# Designing an antibody Fv against the toxin RelE

The target is addiction module toxin RelE from a Chromatiales bacterium.

Target sequence: MKLSFTSRASDDVQSIARFYARLHRSLGVDFINELYRTVSHLPANPELAPRVFRAYRRLTLRRFPYYVIYRIDREANLIRIAAVFHQHRRPDDWRGRVEEPTATYKITRIAA

Starting Fv, numbered sequentially along each chain: VH: EVQLVESGGGLVQPGGSLRLSCAASGYTSIAYAVHWVRQAPGKGLEWIGGIDPNNGITIFSPKFKGRFTISADTSKNTAYLQMNSLRAEDTAVYYCARLDFYDDSEYWGQGTLVTVSS VL: DIQMTQSPSSLSASVGDRVTITCRASSSDKSIDVHWYQQKPGKAPKLLIYSTSSLESGVPSRFSGSRSGTDFTLTISSLQPEDFATYYCQQLNSNNTFGQGTKVEIK

Backbone model:
């Protein structure tokens, strides 16, 4: 089972990494490394996080105050990552995103 | 309108300690960082370090690590710079700056003067 | 640590001039990134350019940033009266070191 980020989820990750890098480059790198380490376990354990809205599950990062919104697409054999949001951000913001009929998905290489 | 106010500056003897505050008003972002920059009289800018208040992660220039600490109280929308073992070379105007994730803006206070003199 | 050597240390220019300020990094690390700040006497620094070439919100488009090799450049395409100030670069890859500053004075 492979990972897939929507284009908007990829943008979330890049925006957060750039935010921390504006404070200090090593924090941007640390965020990217923790994000990848955390989501890399999902292919082997897709149900790691509980459902929180419809088929979507929320996986919390340990060091950074962000969570990953994903669902399991068994027909495509993919873990689909839809959002990476700050833990204090309103859930309605990502719930609205995942209800959009034009959501797009791509595999994105995250630069350090 | 976002406003940052540094406070706690003043005259202190060598070897002493001082705590600066950086209070934000007119804005309550959930995703922000604070960093501190100083400027000795007639000199350039020097970065001290920063903090993400939501996870307490701090990062410092190695020059200040061990003498200075940065903390934050999100309930008061305030960040702090604790300065210990102060030296004459630490005499400067101290600025706080706030980086907001969602509006892509960096806000600065007007600075507070710290004078270290015997 | 990565040192930033800023040049010139000062310059004189007239309104309307094209002004170029350079910071040279002591390392060729391609991941080096630079912010540019403007500071007027008695005022806090103001961010102009972040991440080498990105314009901060509310900053006039006459300001631009670029990189060539180890040289990072701030350009003011047509100097205005409010642009007479001291400019600093800051690298973000190590100790977040500032350059020594470039004072832009009226000719």
């Amino acid at each position: 089972m492979k990972l897939s980020f929507t284009s908007r989820a990829s943008d979330d990750v890049q925006s957060i990494a750039r935010f921390y890098a504006r404070l200090h480059r090593s924090l941007g790198v640390d965020f990217i490394n923790e994000l990848y380490r955390t989501v890399s376990h999902l292919p082997a354990n897709p149900e790691l996080a509980p459902r929180v809205f419809r088929a979507y599950r929320r996986l919390t990062l340990r060091r950074f105050p962000y969570y990953v919104i994903y669902r399991i697409d068994r027909e495509a054999n993919l873990i689909r990552i839809a959002a990476v949001f700050h833990q204090h951000r309103r859930p309605d913001d990502w719930r609205g995103r995942v209800e959009e009929p034009t959501a797009t998905y791509k595999i994105t290489r995250i630069a350090a | 309108e976002v406003q940052l106010v540094e406070s706690g500056g003043g005259l202190v003897q060598p070897g002493g300690s001082l705590r600066l505050s950086c209070a934000a008003s007119g804005y309550t972002s959930i995703a922000y960082a604070v960093h501190w920059v100083r400027q000795a009289p007639g000199k350039g800018l020097e970065w001290i370090g920063g903090i993400d208040p939501n996870n307490g992660i701090t990062i410092f220039s190695p020059k200040f690590k061990g003498r200075f600490t940065i903390s934050a109280d999100t309930s008061k929308n305030t960040a702090y710079l604790q300065m210990n073992s102060l030296r004459a070379e630490d005499t400067a105007v101290y600025y706080c700056a706030r980086l907001d994730f969602y509006d892509d803006s960096e806000y600065w206070g007007q600075g507070t003067l710290v004078t270290v003199s015997s | 640590d990565i040192q930033m050597t800023q040049s010139p240390s000062s310059l004189s220019a007239s309104v309307g001039d094209r002004v170029t300020i350079t910071c040279r990094a002591s390392s060729s690390d391609k991941s080096i990134d630079v912010h540019w700040y403007q500071q007027k006497p008695g005022k806090a620094p103001k961010l102009l350019i972040y991440s080498t070439s990105s314009l901060e919100s509310g900053v006039p488009s006459r300001f631009s940033g670029s990189r060539s090799g180890t040289d990072f450049t701030l350009t003011i395409s047509s100097l205005q009266p409010e642009d007479f100030a001291t400019y600093y670069c800051q690298q973000l890859n190590s100790n977040n070191t500032f350059g020594q500053g470039t004072k832009v004075e009226i000719k």

All structures and binding effects here are computed rather than measured, so they may be mistaken.

1. Heavy-chain A33S/G50P is predicted to be severely damaging. In the starting design, heavy-chain A33 rests against target F19, and G50 grazes target L23. The variant cannot be placed reliably, so its contacts are unknown. A hydroxyl may suit this hydrophobic patch poorly, or proline may distort CDR-H2. The starting design remains the current lead.

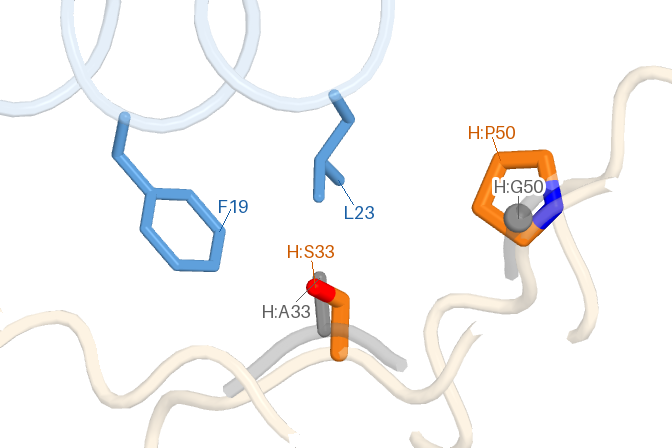
Heavy-chain A33S/G50P near target F19 and L23, with old side chains gray, new ones orange and target residues blue. Each close-up shows one of several predicted models, with close polar atoms joined by dashes; a bond that most other predictions lack is treated as absent in the text.

2. Pairing heavy-chain N55W with light-chain N93W is also predicted to be very damaging. Heavy-chain N55 originally hydrogen-bonds to the target R63 backbone and touches P65, while light-chain N93 lies against target R25. No dependable binding geometry emerges, perhaps because one or both tryptophans are too bulky.

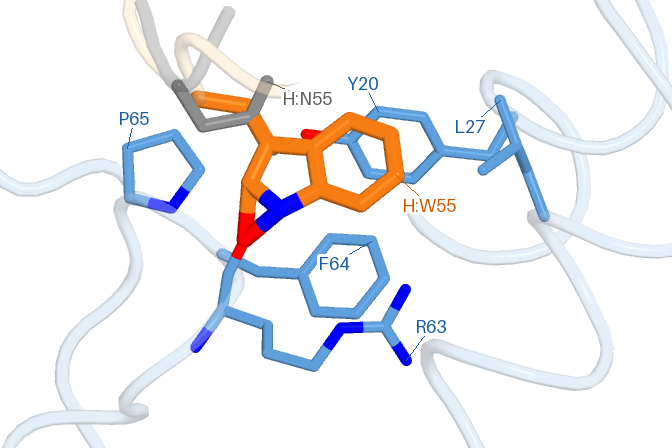
Heavy-chain N55W near target R63, F64 and P65.

3. Heavy-chain A31V/N55S is predicted to be advantageous and becomes the current lead. In CDR-H1, valine keeps alanine's contact with target H86 and adds F19. Serine stays against target P65 but gives up the bond to R63, and neighboring binder residues lose some packing. The added hydrophobic contact may outweigh these losses, although neither mutation is tested alone.

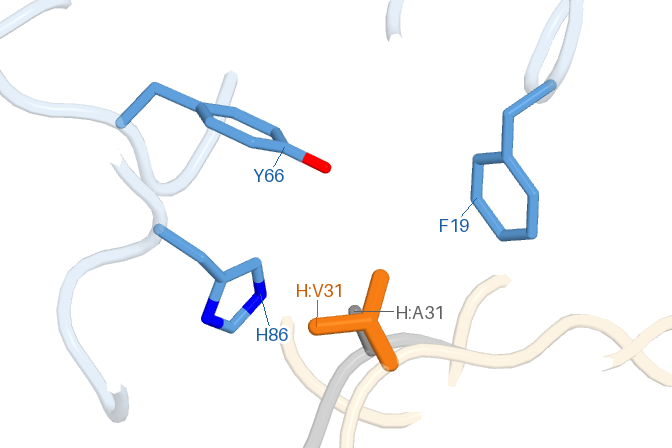
Heavy-chain A31V with target F19, Y66 and H86.

4. For heavy-chain I30P/V31F, the predicted effect is damaging. Proline loses isoleucine's contact with target H88. Phenylalanine reaches target H88 and keeps H86, but leaves F19, so a larger side chain does not necessarily cover the same surface. The current lead stands.

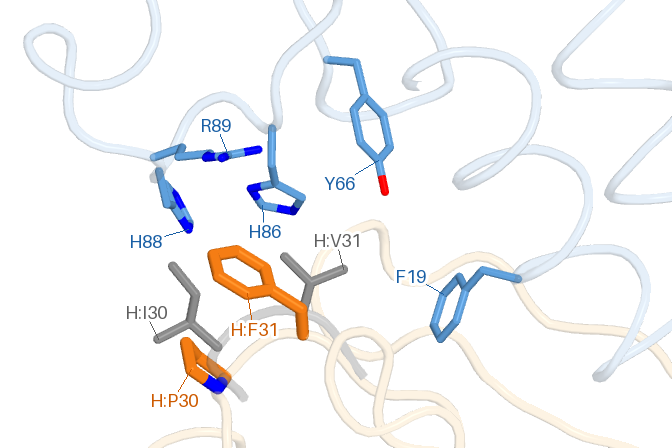
Heavy-chain I30P/V31F near target F19, H86 and H88.

5. Heavy-chain A33L with light-chain N93S is predicted to be strongly advantageous, and both are carried forward. Alanine by now touches target F19 and L23; leucine adds Y20, plausibly filling out this hydrophobic helix face. Serine only skims target H24 and R25, where asparagine leaned on R25. Meanwhile, light-chain S31 gains contact with target R25, and light-chain H35 bonds to the target R22 backbone. The credit belongs to the pair.

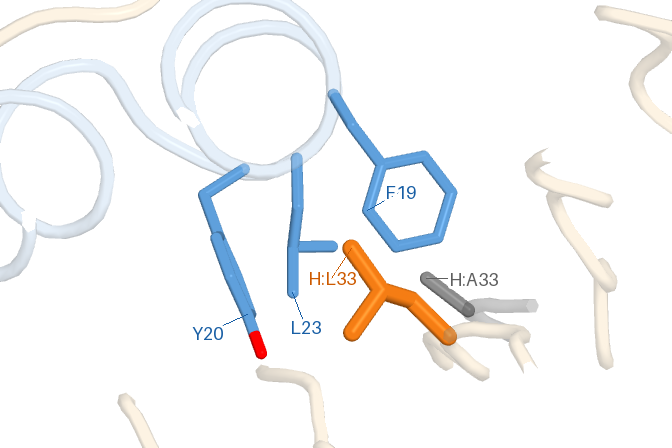
Heavy-chain A33L with target F19, Y20 and L23.

6. Combining heavy-chain Y102D with light-chain L92P is predicted to be advantageous, giving a new current lead. In CDR-H3, a salt bridge to target R89 replaces tyrosine's hydrogen bond and packing there. In CDR-L3, proline preserves the backbone-to-backbone hydrogen bond with target R25. Charge pairing is a plausible explanation, though proline may also contribute.

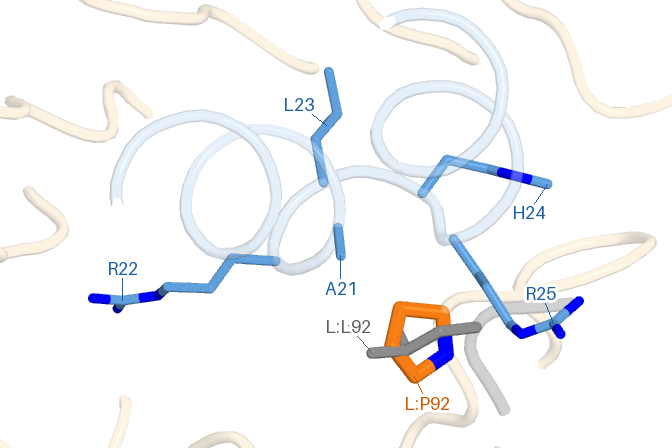
Light-chain L92P beside target residues A21 through R25.

7. Heavy-chain D102S/E106R is predicted to be highly damaging. Serine abandons the salt bridge to target R89. Where glutamate only brushed target R22, arginine bonds to its backbone but brings two positive charges together. Light-chain H35 also loses its bond to that backbone. Both charge changes probably hurt.

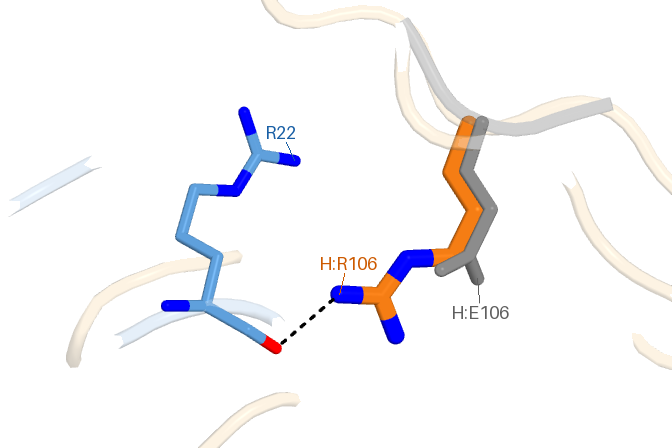
Heavy-chain E106R beside target R22.

8. Heavy-chain I57T/F101Y is predicted to be tolerated, with no clear change, and is not adopted. Isoleucine's packing against target R63 and F64 dwindles to glancing contacts with L27 and R63. Tyrosine keeps phenylalanine's contacts with target S15 and F19 and hydrogen-bonds to S15, but loses I16. Gains and losses may cancel.

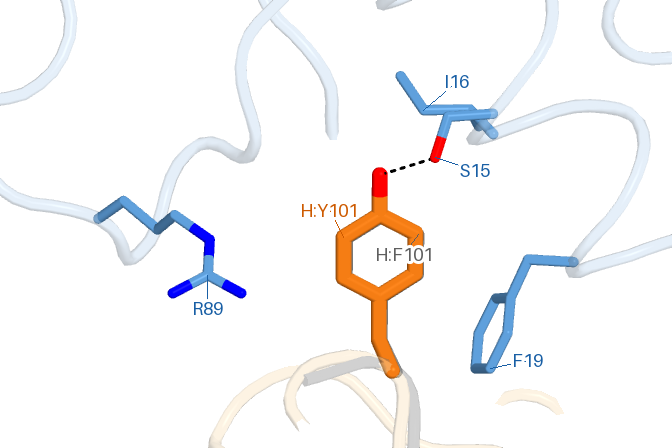
Heavy-chain F101Y with target S15, I16 and F19.

9. With heavy-chain L33K and light-chain S51R, the predicted effect is severely damaging. The variant has no trustworthy placement, so only the old contacts offer clues. Lysine would put a charge where leucine meets target F19, Y20 and L23. Arginine replaces a serine at the edge of target R22, possibly creating repulsion.

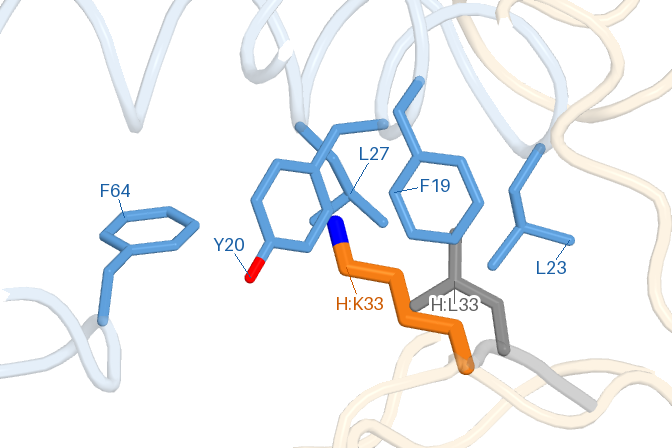
Heavy-chain L33K, overlaid on the earlier design's pose, near target F19, Y20 and L23.

10. Light-chain S31D/P92I is predicted to be tolerated without benefit, so the current lead stays. Serine already hydrogen-bonds to target R25, and aspartate forms a salt bridge there. Isoleucine retains the backbone bond to target R25, as leucine and proline do, suggesting that this bond depends little on the side chain. The contacts do not explain why the new salt bridge brings no gain.

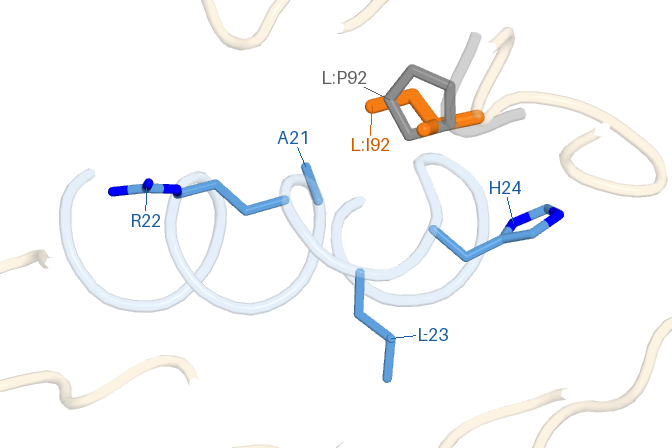
Light-chain P92I beside target residues A21 through H24.

11. Heavy-chain D52M/F101L is predicted to be very damaging. Methionine touches target Y20, L27 and F64 but lacks aspartate's hydrogen bond to Y20. Leucine keeps target F19 while losing S15 and I16, and heavy-chain N54 loses its hold on target H86 and H88. The extra hydrophobic contact apparently cannot repay these losses.

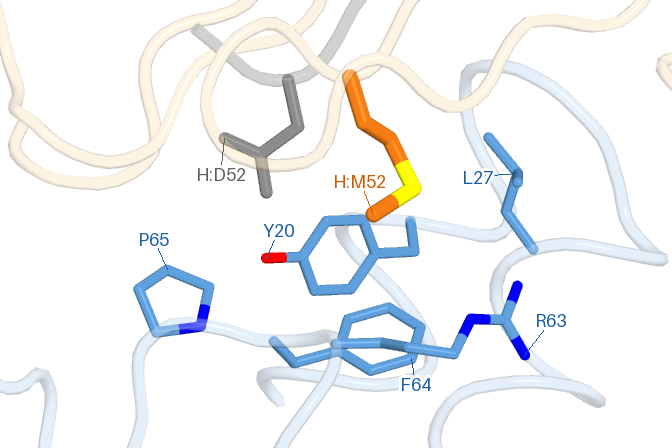
Heavy-chain D52M near target Y20, L27 and F64.

12. Heavy-chain F101H/D104E is predicted to be neutral and is not carried forward. Histidine contacts only target F19, and glutamate keeps a backbone hydrogen bond with target R22 but loses the salt bridge. Giving up target S15 and I16 is tolerated here, which points toward heavy-chain D52M as the larger problem in the previous trial, without proving it.

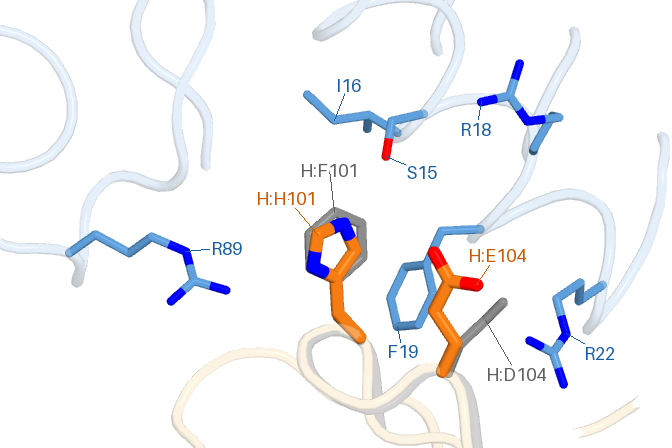
Heavy-chain F101H/D104E with target S15, I16, F19 and R22.

13. Heavy-chain L99I/F101Y is predicted to be tolerated, leaving the current lead in place. Isoleucine adds target L23 to leucine's contacts with F19 and R22. Tyrosine preserves phenylalanine's packing and again bonds to target S15. Neither addition yields an evident gain in this pairing.

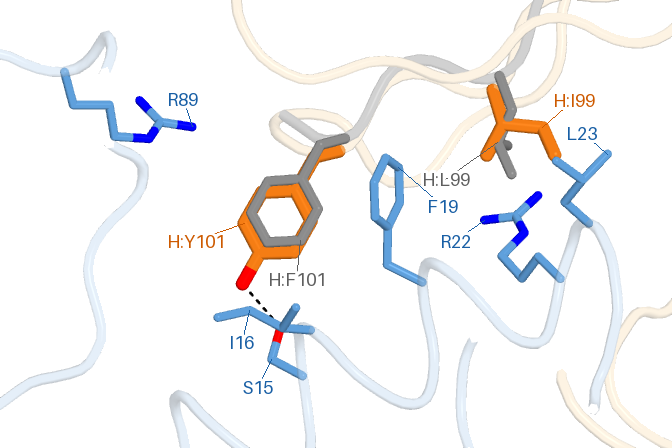
Heavy-chain L99I/F101Y with target S15, F19, R22 and L23.

14. Together, heavy-chain G50D and light-chain S93G are predicted to be strongly damaging. Aspartate presses against target L23, which the original glycine scarcely reaches, probably burying a charge on a nonpolar surface. The new light-chain glycine trades contact with target R25 for a backbone bond to H24 and may loosen CDR-L3.

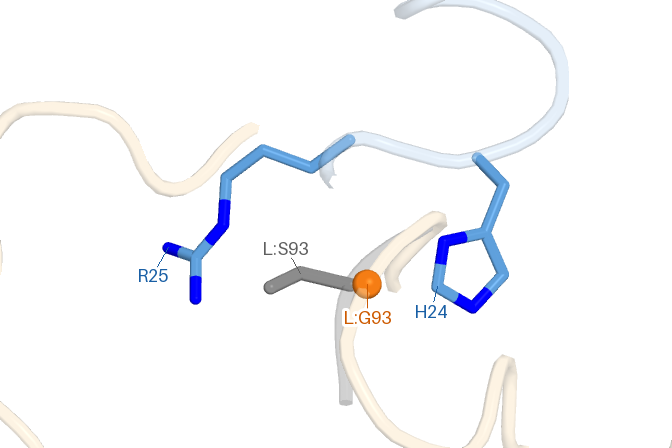
Light-chain S93G near target H24 and R25.

15. Heavy-chain D52F with light-chain S93L is predicted to be highly damaging. Phenylalanine spreads across target F19, Y20, L23 and L27, but target Y20 loses both its hydrogen bond and its contact with heavy-chain L33. The light-chain leucine touches target R25, as serine does. Both replacements of heavy-chain D52 thus accompany large setbacks, suggesting that its polar bond matters more than added packing.

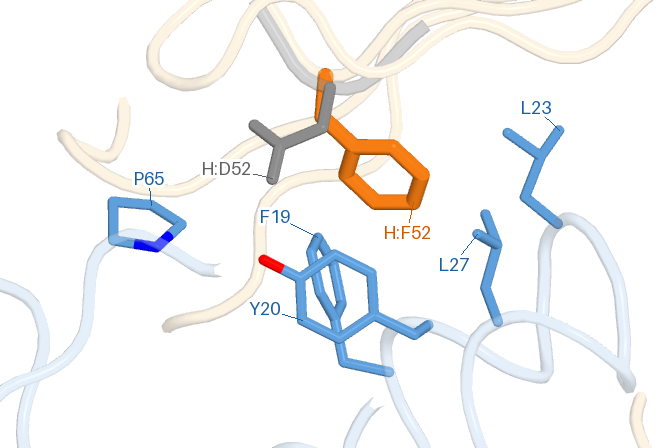
Heavy-chain D52F among target F19, Y20, L23 and L27.

The best design comes from trial 6 and is predicted to be far better than the start. It carries heavy-chain A31V/A33L/N55S/Y102D and light-chain L92P/N93S, and its interface is modelled with confidence.

Final sequence: VH: EVQLVESGGGLVQPGGSLRLSCAASGYTSIVYLVHWVRQAPGKGLEWIGGIDPNSGITIFSPKFKGRFTISADTSKNTAYLQMNSLRAEDTAVYYCARLDFDDDSEYWGQGTLVTVSS VL: DIQMTQSPSSLSASVGDRVTITCRASSSDKSIDVHWYQQKPGKAPKLLIYSTSSLESGVPSRFSGSRSGTDFTLTISSLQPEDFATYYCQQPSSNNTFGQGTKVEIK

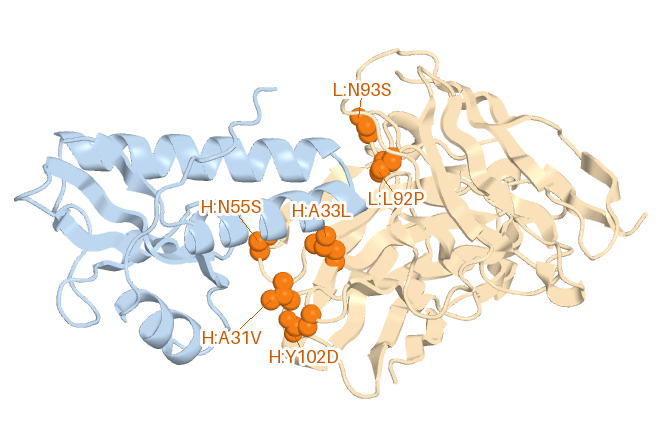
The final complex, with the target pale blue, the binder pale orange and side chains that differ from the start as orange spheres.

Although every mutation is tested in a pair, patterns emerge. The predictions favor medium-sized hydrophobic side chains on the target's F19, Y20 and L23 patch: heavy-chain V31, L33 and leucine or isoleucine at 99. They favor keeping heavy-chain D52 bonded to target Y20, while heavy-chain position 101 accepts phenylalanine, tyrosine or histidine against target F19.

Around this core, the predictions favor acidic partners for the target's arginines: heavy-chain D102 for R89, and heavy-chain D104 and light-chain E56 for R22, though not every salt bridge appears to matter. Near target R25, light-chain position 92 works through its backbone, and serine is favored at 93. The predictions argue against charges on the hydrophobic patch, positive side chains near target R22, large aromatics at heavy-chain 31 or 55, and replacing heavy-chain G50 with proline or aspartate.